Scientist: The target is an SCP-2 sterol transfer family protein from the Terrabacteria group.

Target sequence: MNALQELGGTAEAALERLNADPEFTLKARKWEGRFKVVRGNDTVVIQMHEGAVDRIEVDPTIFTAADFTIAASKEEWDRLLVREPAPFYQDIYSAWLHHGFTVDGDLEQFFGFHMALRRLQQMLRGIE

Starting minibinder sequence: DRIKPIVDSWMQMPKEIMYDDVAVVVKKMKDKPAFLERLLKKIDEKAKDPKETRRKIMEKYAQQ

Structure prediction before any mutation:
Amino acid sequence: MNALQELGGTAEAALERLNADPEFTLKARKWEGRFKVVRGNDTVVIQMHEGAVDRIEVDPTIFTAADFTIAASKEEWDRLLVREPAPFYQDIYSAWLHHGFTVDGDLEQFFGFHMALRRLQQMLRGIE
Amino acid sequence: DRIKPIVDSWMQMPKEIMYDDVAVVVKKMKDKPAFLERLLKKIDEKAKDPKETRRKIMEKYAQQ
């Protein structure tokens, strides 16, 4: 079970969904980097190349490098991903500041692309 | 300029919410003073009233 399951159940489907979304691709323009998404025990690494998702690695080894990591328990992710979330679960940024989400590593990259990440989590909710 | 998107987002928030958010960021990143200096400088550049904005952020920070 991967952290991006809501985008189609496979890494290939999630990659295709993200790269087809005009809002995500606009907000991700020029993004070059790697980030890790941790949902409880489930981990994916997302590689960005020239503003597109180049690769998604499910269950990477502990040696897999990432520029930054977004992590929370499964329960925290469930709270973020409901259609009408409680206060400060509107996006990963707010949950990082006020709840049990962590963002570790290259925070400058996180800040630079937080709007693309906001679109990603909206897509995980099923919002178009 | 990696910090521009978050600062632009902050300038679009209701001011009391922005002051709280920035104060929490300052607390979370107090061990990275060079980065915080860049962040606060960008806020000064974008804010309509930089002195008042700084004062309010520091007020929220002190309340934590």
């Amino acid at each position: 079970m991967n952290a991006l399951q809501e985008l189609g159940g496979t890494a290939e489907a999630a990659l295709e969904r993200l790269n087809a979304d005009p809002e995500f691709t606009l907000k991700a323009r020029k993004w070059e980097g790697r980030f890790k998404v941790v949902r409880g025990n489930d981990t994916v690494v997302i590689q960005m190349h020239e503003g597109a998702v180049d690769r998604i690695e499910v269950d990477p080894t502990i040696f897999t490098a990432a520029d930054f990591t977004i992590a929370a328990s499964k329960e925290e992710w469930d709270r973020l991903l409901v259609r009408e979330p409680a206060p400060f679960y509107q996006d990963i940024y707010s949950a990082w500041l006020h709840h049990g989400f962590t963002v570790d590593g290259d925070l400058e990259q996180f800040f630079g692309f937080h709007m693309a990440l906001r679109r990603l989590q909206q897509m995980l909710r099923g919002i178009e | 300029d990696r910090i521009k998107p978050i600062v632009d987002s902050w300038m679009q928030m209701p001011k009391e919410i922005m002051y709280d958010d920035v104060a929490v960021v300052v607390k979370k990143m107090k061990d990275k003073p060079a980065f915080l200096e860049r962040l606060l400088k960008k806020i000064d550049e974008k804010a309509k009233d930089p002195k008042e904005t700084r004062r309010k952020i520091m007020e929220k920070y002190a309340q934590q």

Colleague: All structures and binding outcomes here are computed predictions rather than measurements.

Scientist: How does F35→Q compare with the starting design, our template?

Colleague: It is predicted to underperform it. In the binder's third helix, F35 rests against target E108 and F111. The glutamine design has no reliable pose, so blaming lost aromatic packing is only an inference.

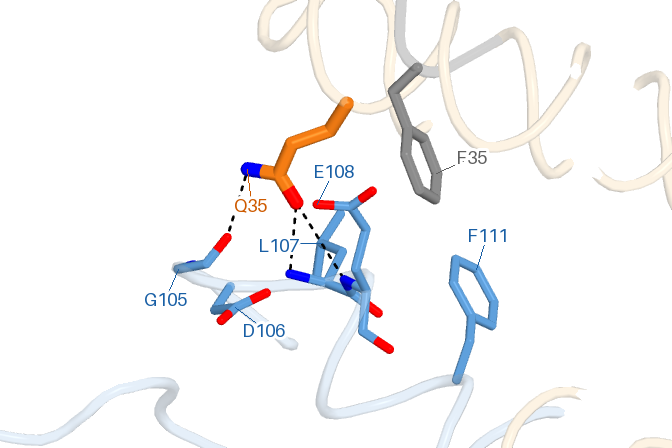
F35→Q near target L107, E108 and F111, with the old side chain gray, the new one orange and target residues blue. These views use one predicted model apiece and draw its polar contacts as dashes; a bond that most other predictions lack is treated as absent in the text.

Scientist: Does binding get worse or better with R2→K + I6→V?

Colleague: Much worse, the predictions say. Binder R2, in a loop, contacts target E108, G112 and F113, with a backbone-to-backbone hydrogen bond to G112. I6, in the binder's first helix, meets target Y93, F111 and H114. The new pose is uncertain, and this design cannot separate the edits.

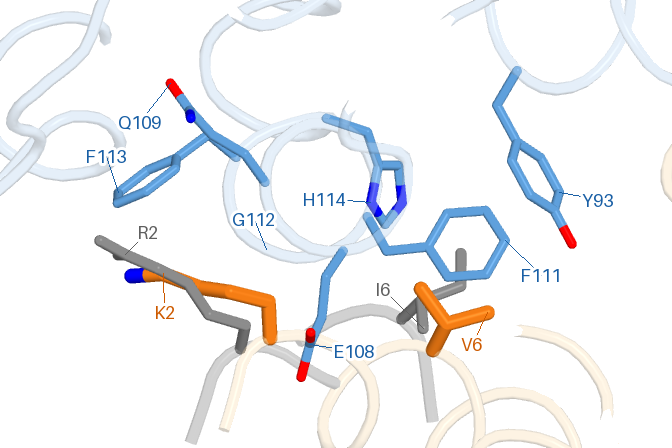
R2→K + I6→V with target Y93, E108, F111, G112, F113 and H114.

Scientist: Would you keep P5→L + D21→Y or drop it?

Colleague: Drop it; predicted binding suffers badly. The binder's first-helix P5 touches target G112 and makes a backbone hydrogen bond to H114. Its second-helix D21 hydrogen-bonds to target Y93 and H98 and lies against L97. Either bulkier replacement might fit poorly, but no dependable pose shows which.

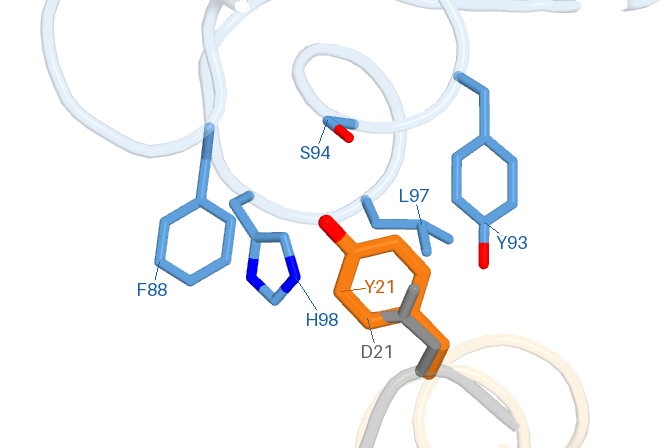
D21→Y laid onto the template's pose, near target Y93, L97 and H98.

Scientist: Does I6→V alone leave binding intact?

Colleague: No, it severely impairs predicted binding and leaves the pose unresolved. Valine is one carbon smaller, so it may underfill the space beside target Y93, F111 and H114.

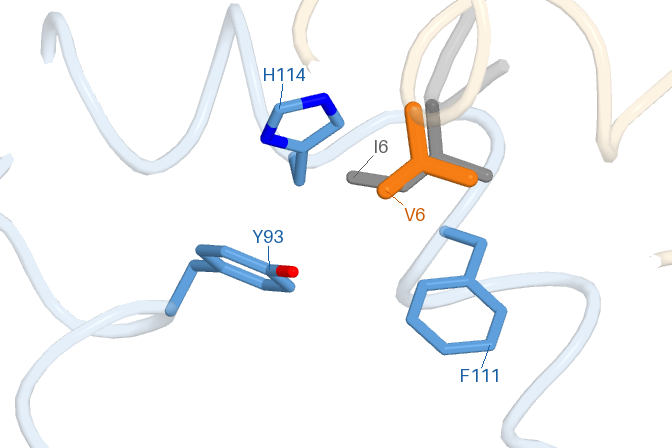
I6→V beside target Y93, F111 and H114.

Scientist: Would R38→M bind any differently from the template?

Colleague: Essentially no differently, as modelled, so the template stays. The binder's third-helix R38 forms a salt bridge with target E108, which neutral methionine only grazes. That charge pair seems dispensable in this design.

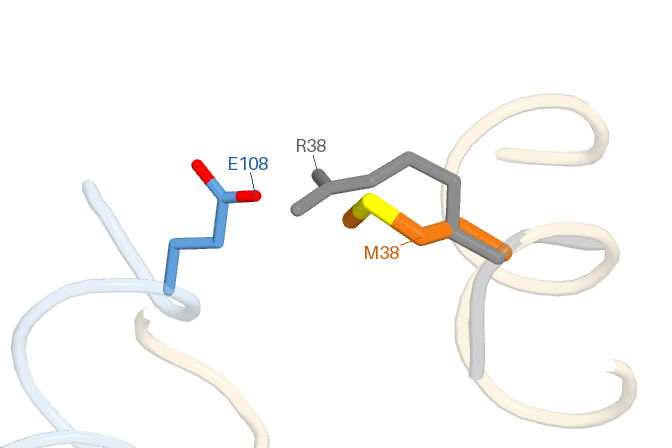
R38→M beside target E108.

Scientist: Evaluate M13→F against the template.

Colleague: It is predicted to bind less well. Binder M13, in a loop, only brushes target Y93, and the phenylalanine design cannot be placed reliably. The contacts don't explain the loss.

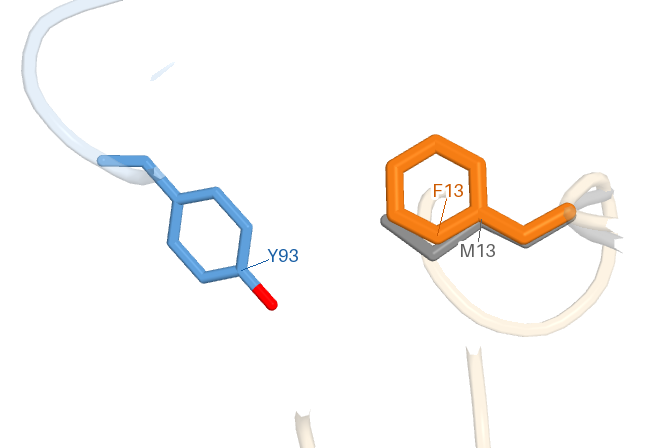
M13→F laid onto the template's pose, beside target Y93.

Scientist: Is binding worse or better with R2→V?

Colleague: Worse, by prediction, with no clear pose. Short, branched valine may be unable to match arginine's reach along target E108, G112 and F113.

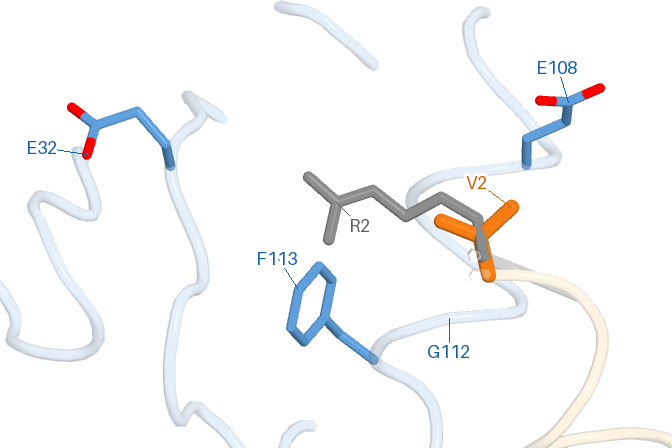
R2→V with target E32, E108, G112 and F113.

Scientist: Keep or drop D21→N?

Colleague: Drop it; computed binding falls sharply and the pose becomes uncertain. Asparagine is about aspartate's size but neutral, suggesting that the carboxylate's charge or hydrogen-bonding pattern matters beside target Y93 and H98.

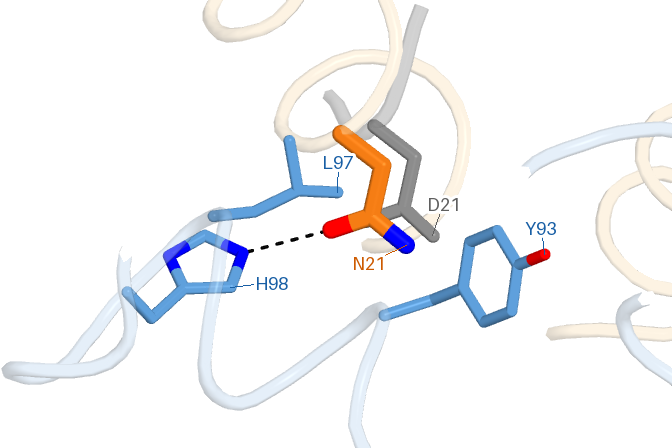
D21→N beside target Y93, L97 and H98.

Scientist: Does F35→R + R38→N leave binding intact?

Colleague: No, it impairs predicted binding. The binder gives up both its ring against target F111 and the arginine paired with target E108. No trustworthy pose shows what the replacements do, and neither can be singled out.

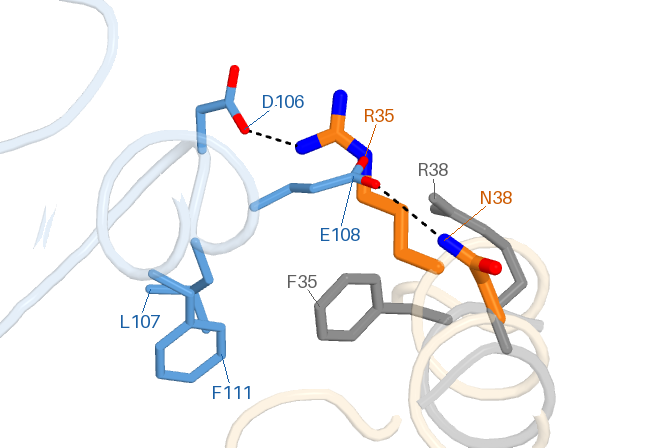
F35→R + R38→N near target D106, L107, E108 and F111.

Scientist: Would I6→L bind any differently?

Colleague: Yes, it is expected to bind more weakly, with no settled pose. Leucine matches isoleucine's size but branches differently, so shape seems to matter against target Y93, F111 and H114.

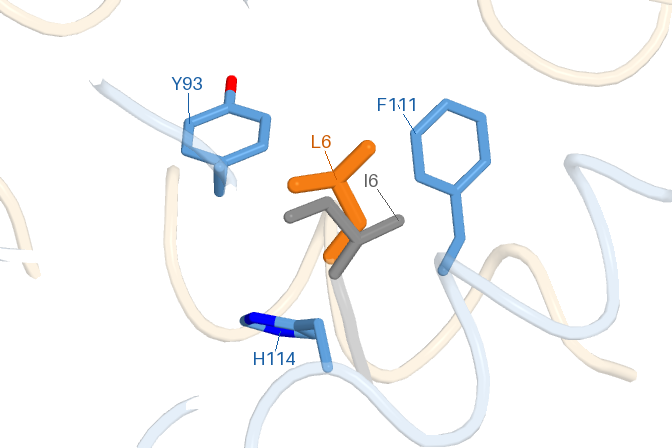
I6→L among target Y93, F111 and H114.

Scientist: How does I3→L compare with the template?

Colleague: It is predicted to outperform it by a wide margin, and becomes the template. In the binder's first helix, I3 has no consistent target contact, whereas leucine lightly touches target E108 and F111. Binder V25 gains contact with target W96, while binder M29 leaves target F111. These small shifts don't fully explain so large a gain.

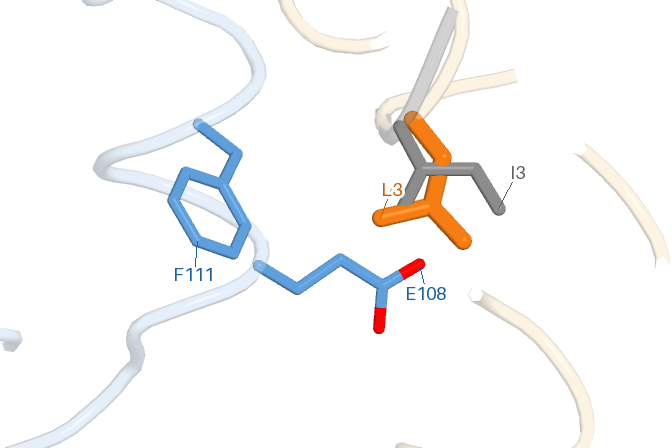
I3→L near target E108 and F111.

Scientist: Does binding get worse or better with I6→M + V24→L?

Colleague: Better, the predictions say, so both join L3 in the template. Binder M6 keeps the contacts with target Y93, F111 and H114, perhaps because its flexible chain adapts to the rings. In the binder's second helix, L24 reaches target H98 as well as the L97 that valine touches. Binder L3 settles against target E108, though binder D21 loses its hydrogen bond to target H98. Neither edit can take sole credit.

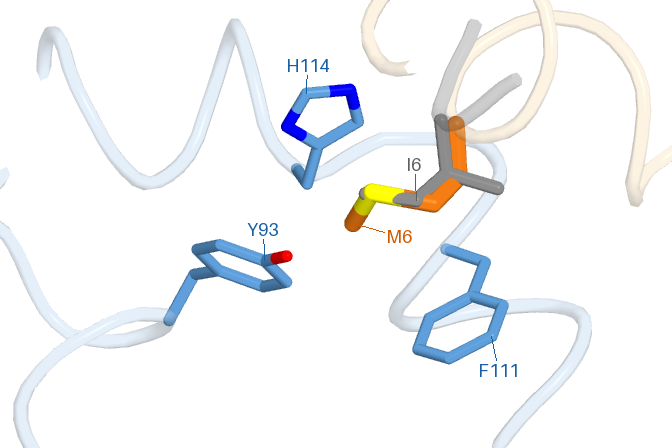
I6→M among target Y93, F111 and H114.

Scientist: Would you keep or drop D21→H?

Colleague: Drop it; predicted binding suffers. Histidine retains the hydrogen bond to target Y93 but loses contact with L97. Binder P5 and S9 also lose their hydrogen bonds to target H114, suggesting that the disturbance reaches the first helix.

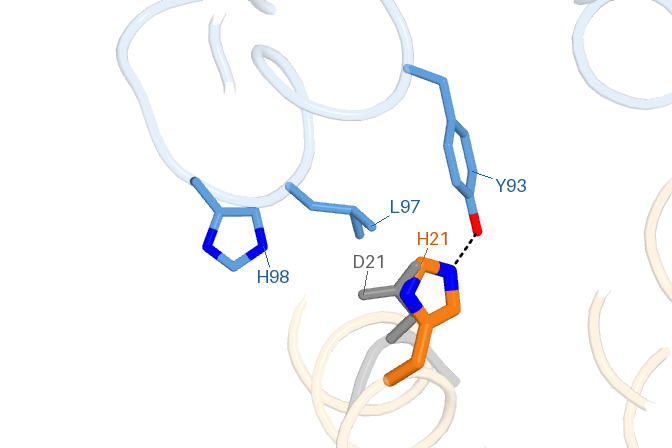
D21→H beside target Y93, L97 and H98.

Scientist: Does S9→E + D21→M leave binding intact?

Colleague: No, modelled binding is greatly impaired. Position 9, in the binder's first helix, trades a hydrogen bond to target H114 for a salt bridge with R118. Binder M21 only skims target L97, and both it and binder W10 lose hydrogen bonds to target Y93. The new charge pair apparently cannot compensate.

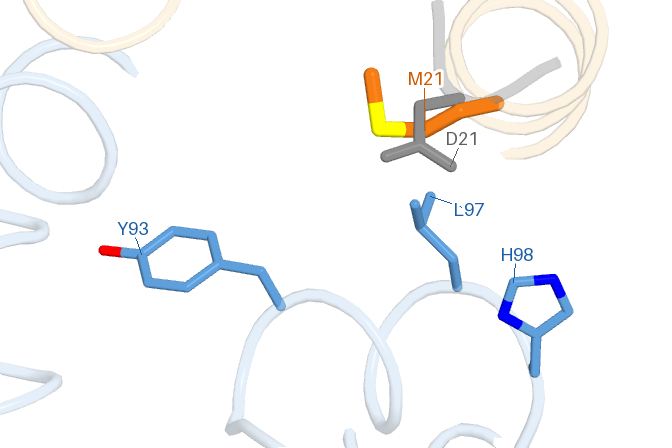
D21→M beside target Y93, L97 and H98.

Scientist: Would F35→Q make the current template bind any differently?

Colleague: Yes, more strongly by prediction, so it is carried forward. Phenylalanine's packing against target L107, E108 and F111 gives way to glutamine's hydrogen bonds with the backbone of target G105 and L107. Binder M29 also regains target F111. The same edit hurts the starting design, so perhaps the other retained edits seat the binder where an amide can reach that backbone.

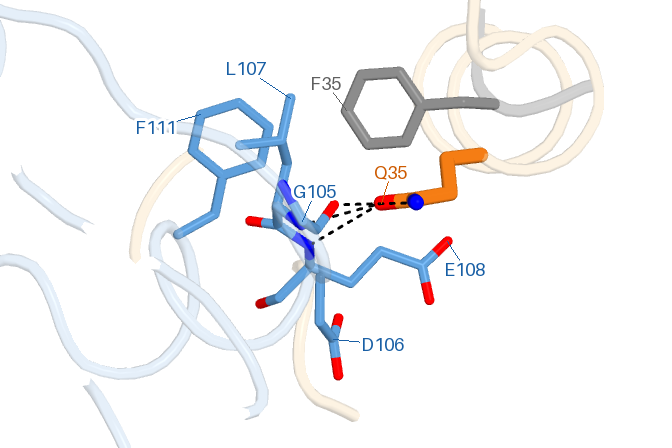
F35→Q with target G105, L107, E108 and F111.

Scientist: Evaluate R2→D + D21→L against this template.

Colleague: It is expected to underperform it badly. Despite reversing the charge, binder D2 keeps the contact with target E108 and the backbone bond to G112. Binder L21 still meets target L97 but cannot hydrogen-bond to Y93. Charge repulsion, the missing bond or both could be responsible.

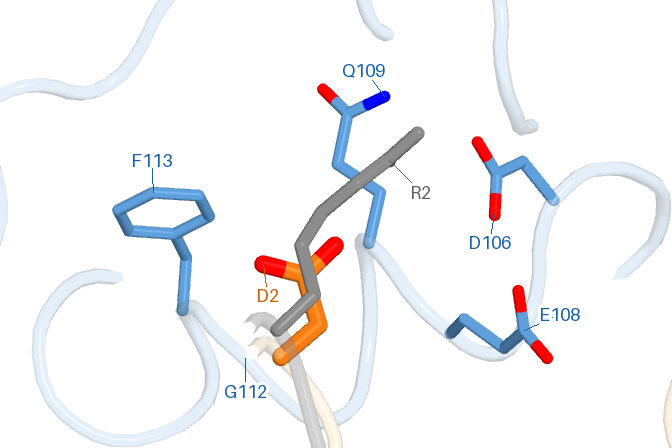
R2→D near target E108, G112 and F113.

Scientist: Is binding worse or better with R38→M on this template?

Colleague: Far worse, as computed. The salt bridge to target E108 again dwindles to a glancing touch, but now binder Q35 also loses its hydrogen bond to the backbone of target G105. Arginine may help hold that glutamine in position, which would explain why the starting design tolerates the edit.

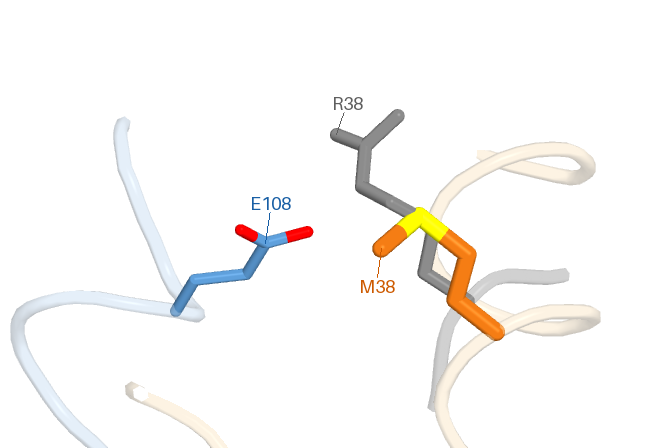
R38→M next to target E108.

Scientist: Keep or drop M6→A + W10→M?

Colleague: Drop it; predicted binding suffers heavily. Small alanine retains only target F111, losing Y93 and H114. The binder's first-helix W10 both leans on and hydrogen-bonds to target Y93, which methionine hardly reaches. Both edits uncover that tyrosine, a plausible cause, though their shares are unknown.

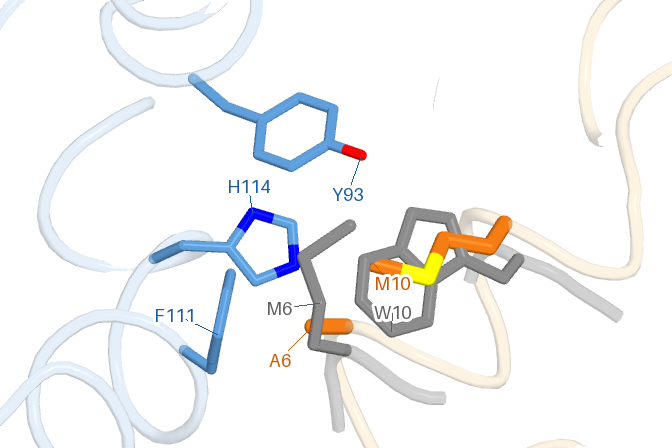
M6→A + W10→M with target Y93, F111 and H114.

Scientist: Which design ranks best overall?

Colleague: The one with I3→L + I6→M + V24→L + F35→Q. It has a confidently modelled interface and is predicted to bind far better than the start.

Its sequence: DRLKPMVDSWMQMPKEIMYDDVALVVKKMKDKPAQLERLLKKIDEKAKDPKETRRKIMEKYAQQ

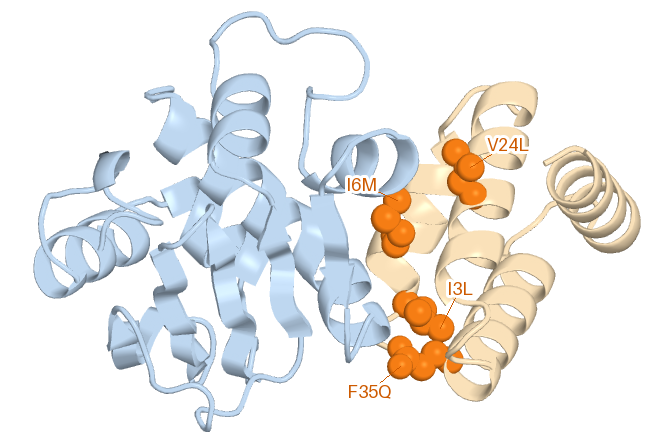
The whole final complex, with the target pale blue, the binder pale orange and side chains that differ from the start as orange spheres.

Scientist: What does this target want from a binder?

Colleague: The predictions favor well-shaped hydrophobic side chains surrounded by specific polar contacts. In the binder's first helix, that means leucine at 3, methionine at 6 against target Y93, F111 and H114, and tryptophan at 10 on Y93. Binder P5 and S9 add hydrogen bonds to target H114. In the second helix, binder L24, V25 and K28 cover target W96, L97 and H98, although binder M6 and L24 are supported only as a pair.

Among the binder's polar positions, the predictions favor aspartate at 21 facing target Y93, arginines at 2 and 38 beside target E108, and glutamine at 35 reaching the target's backbone, provided the other retained edits and R38 accompany it.

They disfavor replacing binder D21, even with asparagine, as well as valine at 2, valine or leucine at 6, phenylalanine at 13, and shrinking 6 and 10 together. Positions 35 and 38 need judging in context, because the same edit can fare differently on a different template.